Biochemist: The target is a bacterial DUF411 domain-containing protein, and its sequence is: MYKSLLLAVLAGTVSFSALATEQMTVYKSQYCGCCKTWIKHMEENGFEVKVVETEQLEPVKQQYGITPQLASCHTGVVNGYVVEGHVPAADVQKLLKEKPAIRGLTIPGMPQSAPGMDIPGQPYQVLSISNEGATKVWSSYPG

The starting design, an 81-residue minibinder, reads: DEELREFLEIVKEQLKKYLEAVEKGDPSASDPRNKAIFKEIARRHSPKAQKLVEEFFEKYKYIDFGQQLYKIMKELEKRLQ

Backbone model:
Amino acid sequence: MYKSLLLAVLAGTVSFSALATEQMTVYKSQYCGCCKTWIKHMEENGFEVKVVETEQLEPVKQQYGITPQLASCHTGVVNGYVVEGHVPAADVQKLLKEKPAIRGLTIPGMPQSAPGMDIPGQPYQVLSISNEGATKVWSSYPG
Amino acid sequence: DEELREFLEIVKEQLKKYLEAVEKGDPSASDPRNKAIFKEIARRHSPKAQKLVEEFFEKYKYIDFGQQLYKIMKELEKRLQ
């Protein structure tokens, strides 16, 4: 005689929440089409995305120390890190694994080959932003 | 200024069309030619429109075309009232 508990345990072996699925908040304009595509890229790579639509992105960017030179079309926040722009999911996963003492990551602007833009050819770099606002190369992509 | 009021209506119409494309998931919303086309519209309209669009597209080059149009719209509204 089998018990309903065994069926519930088998259904409960879906460890997606136990795989440390990270909730990311993404602030975006309702007028941003490429932001939707980037969010899908993140969701396909294990992130749970909460979208906050706002046309007042500058206060959010200011709160996280994102100057106009570092800014992109959307601002993501995950576990206290800022993720500015079209940062590949792999770089965000590395960030969350290593847990460096930094502000976050950025790809300034919207390079054509970054995730969510998806037009090959243009190289781009992901930059880390120190707590003091200095940047350095986190990763490089040939496009 | 009647010139700027006319251009504000042009910006509003373009933004409406863009928003409809974004809501439908239409890839035309991401067309890289959108900015060049709108810069030409502004250039043909007036020197003030051209200057405004060029300044805002450069200042806000980090955001999407639709976000840029929204900021231009708000600036025009501010100048007219």

Where does it sit?

Structural biologist: Mainly on target loops spanning S29 to C34 and A71 to C73, with E55 and E58 nearby. All structures and effects on binding here are computed, not measured. Each mutant is compared with the template, the best design so far.

Biochemist: What does K61P do in the binder's loop?

Structural biologist: It is predicted to be neutral, so the template stays. K61 only grazes target M110, and proline has no stable contact. Elsewhere, binder P32 meets target Q112, while binder K71 loses its salt bridge to target E58.

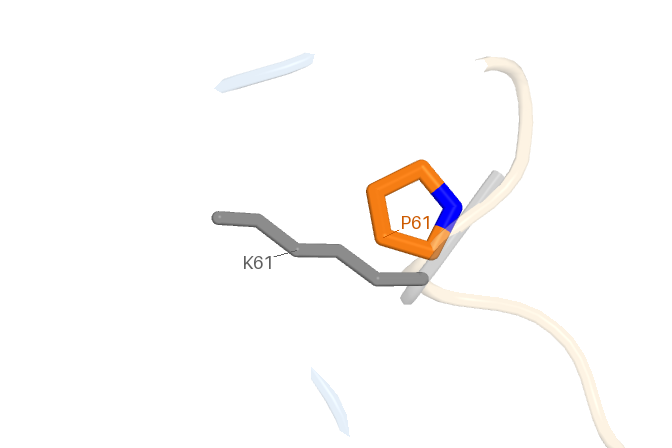
K61P, with no target residue close enough to draw; close-ups show old side chains in gray, new ones in orange and target residues in blue. Only one of the repeated predictions is pictured each time, with dashes for its possible hydrogen bonds; the text goes by what most predictions agree on, which may be fewer bonds.

Biochemist: And L15F+Y18F, in helix 1?

Structural biologist: The pair is predicted to be damaging and is dropped. Both original residues lie against target Y31, and Y18 hydrogen-bonds to its backbone. The mutant cannot be placed reliably, perhaps because of added bulk at 15 or the missing hydroxyl at 18.

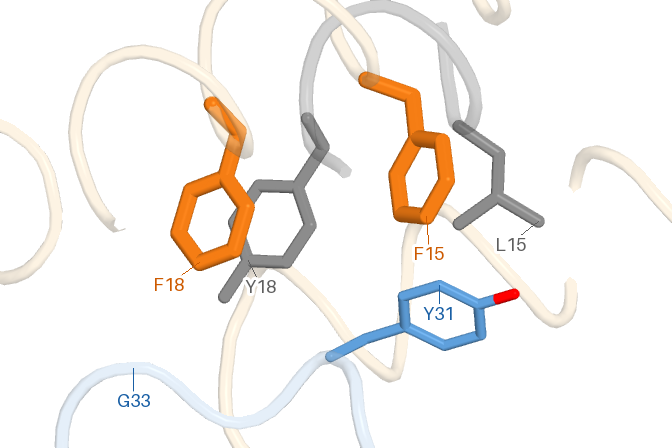
L15F+Y18F beside target Y31 and G33.

Biochemist: What about L19M+S28A+A36K?

Structural biologist: Predicted to be advantageous, this becomes the template. In helix 1, M19 rests against target Y31 as leucine did, and its flexibility may suit the ring. Binder positions 28, in a loop, and 36, in helix 2, make no lasting contact, but could share the credit.

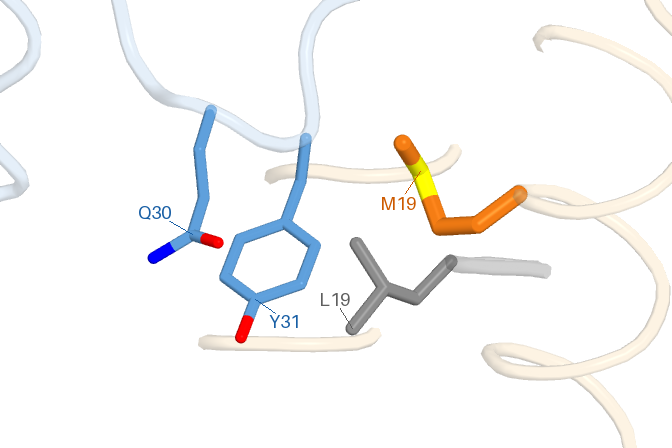
L19M near target Q30 and Y31.

Biochemist: Does V22A matter?

Structural biologist: Yes, it is predicted to be damaging, and is not kept. From helix 1, valine covers target G33, which alanine hardly reaches. Binder I63 also loses target C73, and the salt bridge from binder K71 to target E58 goes.

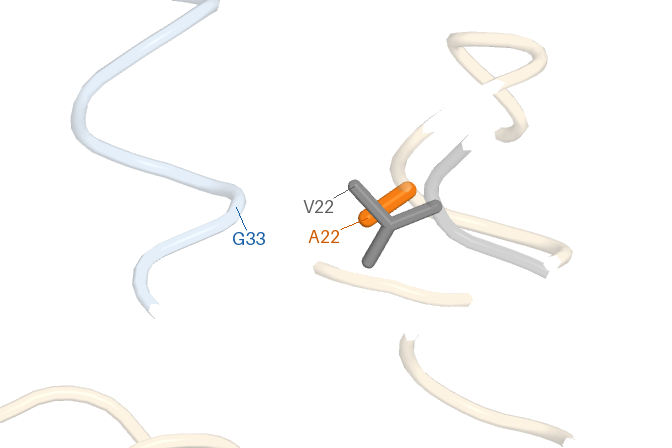
V22A opposite target G33.

Biochemist: How does Y18W+M19Y+I63G fare?

Structural biologist: The prediction is severely damaging, so the template stands. Y18 skims target Y31 and G33, M19 leans on target Y31, and loop residue I63 meets target C73. No credible complex emerges for the mutant. Larger rings may crowd helix 1, or glycine may loosen the loop.

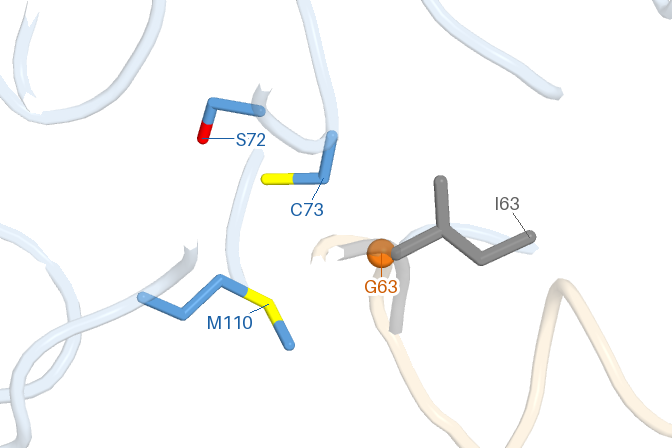
I63G laid onto the template's pose, with target S72, C73 and M110.

Biochemist: And V22A+I63L?

Structural biologist: Together they are predicted to be advantageous, and both carry forward. A22 still only brushes target G33, and L63 trades isoleucine's firmer contact with target C73 for light ones with S72, C73 and M110. However, binder Y18 and Q67 gain hydrogen bonds to the backbone of target G33 and C73, respectively. Since V22A alone is unfavorable, leucine makes the difference, possibly by letting its neighbors settle.

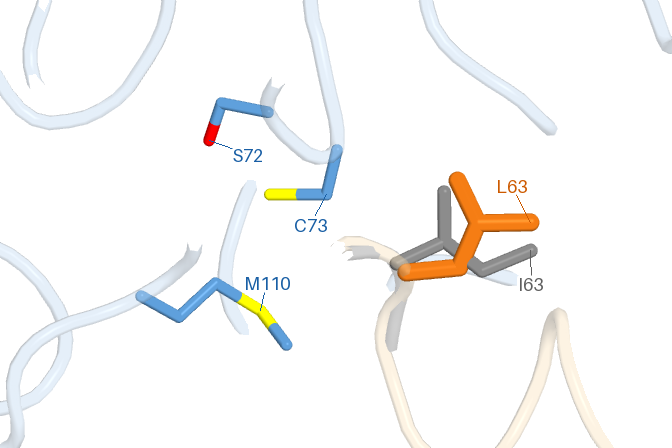
I63L beside target S72, C73 and M110.

Biochemist: What happens with A22K+Y70Q?

Structural biologist: It is predicted to be highly damaging and is discarded. K22 reaches target G33 and hydrogen-bonds to the backbone of target Q30, while binder Y18 bonds to that of target Y31. In helix 4, Q70 keeps tyrosine's contact with target Y31 but loses E55. These contacts don't explain so large a drop.

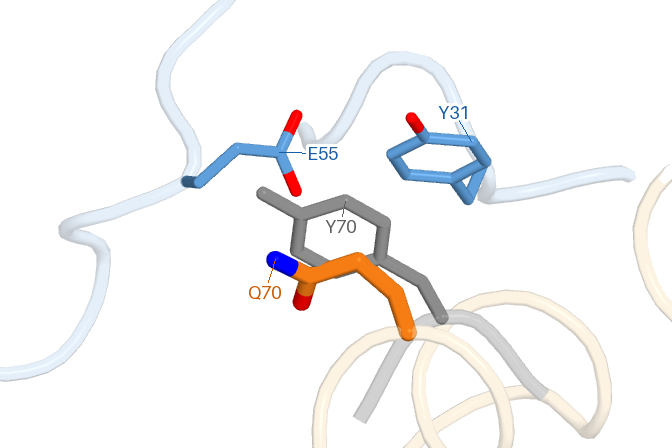
Y70Q with target Y31 and E55.

Biochemist: And D26E+L52I+Y70N?

Structural biologist: This mutant is predicted to be advantageous and takes over as template. N70 also keeps target Y31 and loses E55, so the tyrosine ring seems dispensable. Binder positions 26, in a loop, and 52, in helix 3, stay off the target. Binder S30 gains target M117, Y62 hydrogen-bonds to target E58, and Y18 swaps its bond to target G33 for packing. No substitution can be credited alone.

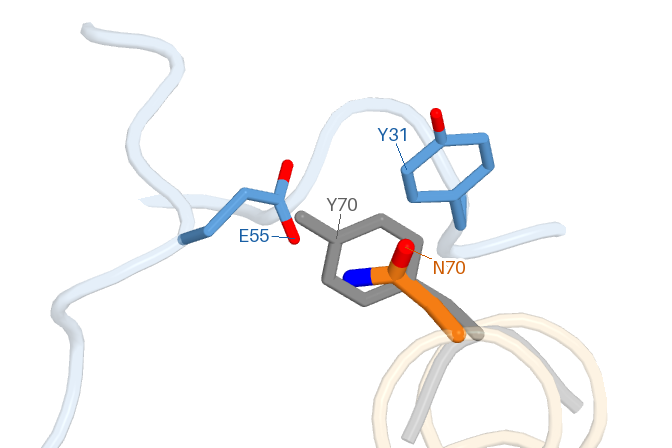
Y70N with target Y31 and E55.

Biochemist: What of E2R+V11A+R44K, in helices 1 and 2?

Structural biologist: They are predicted to be tolerated, with no real gain, and are left behind. None engages the target steadily, before or after.

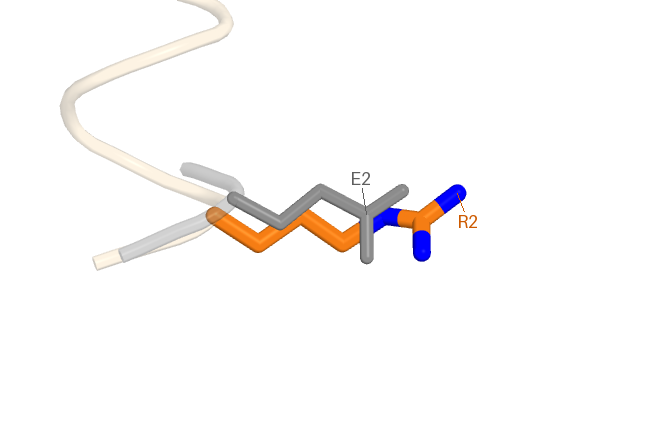
E2R, with no target residue near enough to draw.

Biochemist: How about L15K+A22K+Y62V?

Structural biologist: Severely damaging, by prediction, and not adopted. L15 lies against target Y31, and A22 grazes target G33. Loop residue Y62 contacts target A71 and S72, hydrogen-bonds to E58 and pairs backbone to backbone with C73. The mutant has no dependable pose; burying lysines or losing that ring could be responsible.

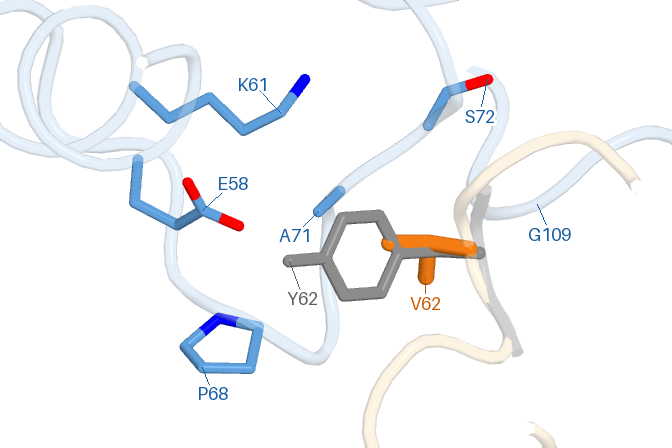
Y62V laid onto the template's pose, near target E58, P68, A71 and S72.

Biochemist: And K61L+Y62H?

Structural biologist: That pair is predicted to be damaging, leaving the template unchanged. Leucine, like lysine, only skims target M110. Histidine preserves the contacts with target A71, S72 and C73 but loses the hydrogen bond to E58, plausibly because it is shorter than tyrosine.

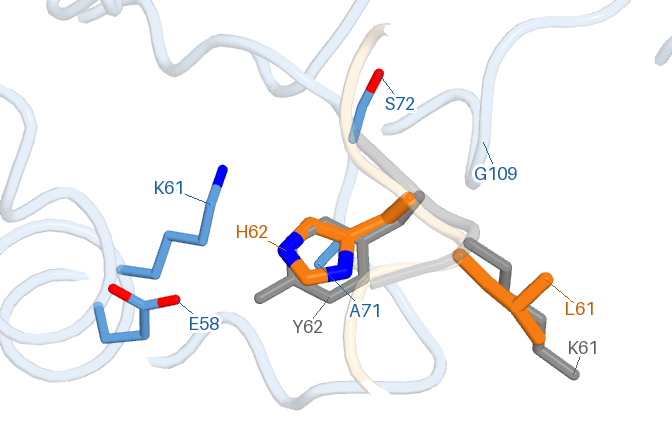
K61L+Y62H near target E58, A71 and S72.

Biochemist: What does Q67R do in helix 4?

Structural biologist: On its own it is predicted to be severely damaging, so glutamine stays. Q67 nestles against target S29 and C32 and hydrogen-bonds to the backbone of C73. With arginine, no trustworthy pose is found, suggesting that a longer, charged side chain does not fit.

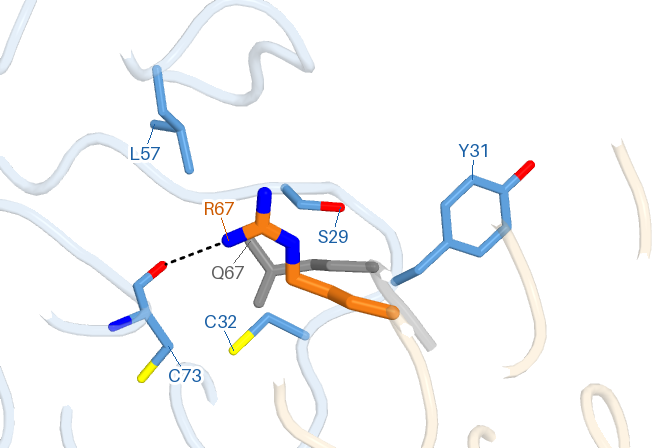
Q67R among target S29, Y31, C32, L57 and C73.

Biochemist: And M19Q+S30F+N70D?

Structural biologist: The set is predicted to be damaging and is set aside. Q19 and D70 still touch target Y31, and in the loop F30 extends serine's contact with target M117 to G33, C34 and T37. But D70 puts a negative charge near target E55, and that repulsion may outweigh the extra packing.

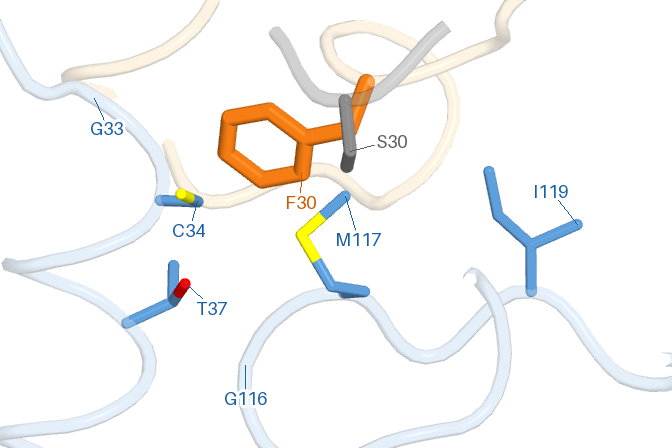
S30F with target G33, C34, T37 and M117.

Biochemist: What about A22V+R43K+K61E?

Structural biologist: The combination is predicted to be advantageous, giving a new template. Valine again covers target G33, a plausible contributor. E61 only grazes target M110, as lysine did, and position 43 in helix 2 remains out of contact. Binder A29 and S30 gain target C34 and I119, respectively, though binder E23 loses a salt bridge to target K36.

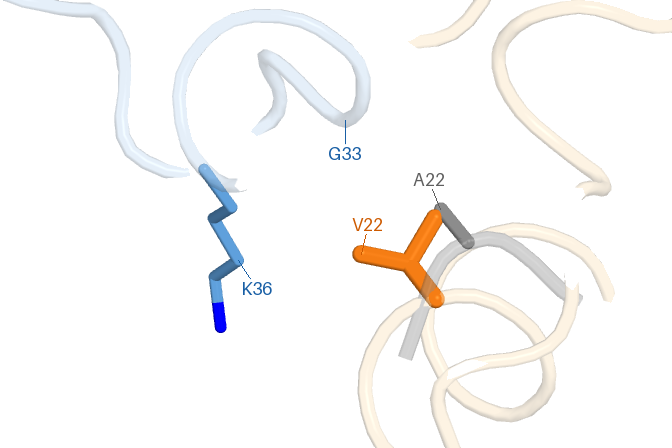
A22V near target G33 and K36.

Biochemist: And R44K alone?

Structural biologist: It is predicted to be neutral and is not retained. This helix 2 position keeps its charge, and neither side chain holds a target contact.

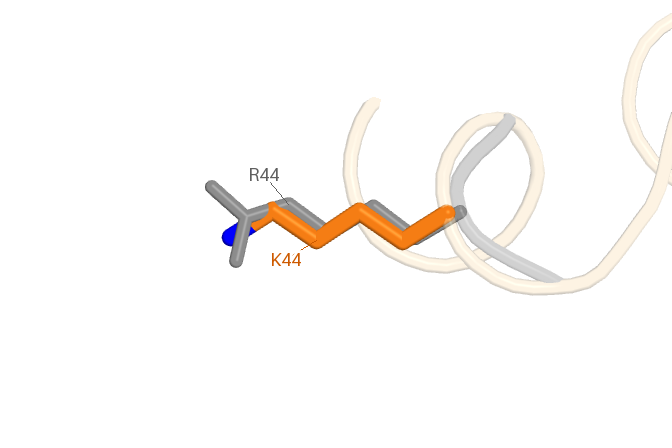
R44K, with no target residue within drawing range.

Biochemist: What does E61F do?

Structural biologist: This substitution is predicted to be advantageous and is kept. Where glutamate only brushes target M110, phenylalanine settles against target P68, as binder Y62 now does too. Aromatic rings pair well with proline, which may outweigh binder D64 losing its hydrogen bond to the backbone of target C34.

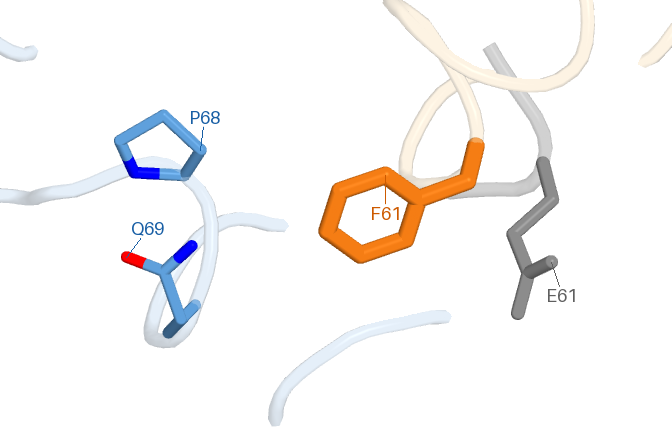
E61F beside target P68 and Q69.

Biochemist: Which design is best overall?

Structural biologist: That one, with a confidently modelled interface and a large predicted advantage over the start. It carries L19M+D26E+S28A+A36K+R43K+L52I+K61F+I63L+Y70N and reads: DEELREFLEIVKEQLKKYMEAVEKGEPAASDPRNKKIFKEIAKRHSPKAQKIVEEFFEKYFYLDFGQQLNKIMKELEKRLQ

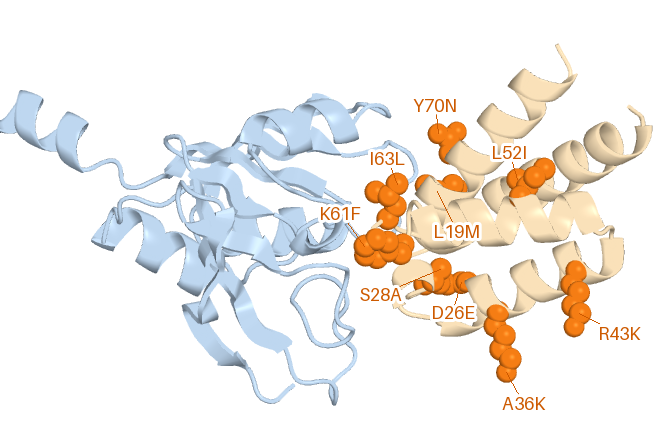
The final complex, with the target pale blue, the binder pale orange and side chains that differ from the start as orange spheres.

Biochemist: So what does this target want from a binder?

Structural biologist: The predictions favor nonpolar L15 and M19 against target Y31, with Y18 and V22 over target G33. In the binder's loop, they favor aromatic F61 and Y62 at target P68, with Y62 also pairing with the backbone of target C73, followed by leucine at 63. Helix 4 supplies polar partners: Q67 for target C73's backbone, uncharged N70 for target E55 and positive K71 for target E58. Binder A29, S30 and D64 add contacts with target G33, C34, M117 and I119.

The clearest thing to avoid is arginine at 67. Alanine at 22 is unfavorable alongside I63. Larger rings or lysines on helix 1's contact face, smaller residues at 62 and an acid at 70 also look risky, though that evidence comes only from combined substitutions.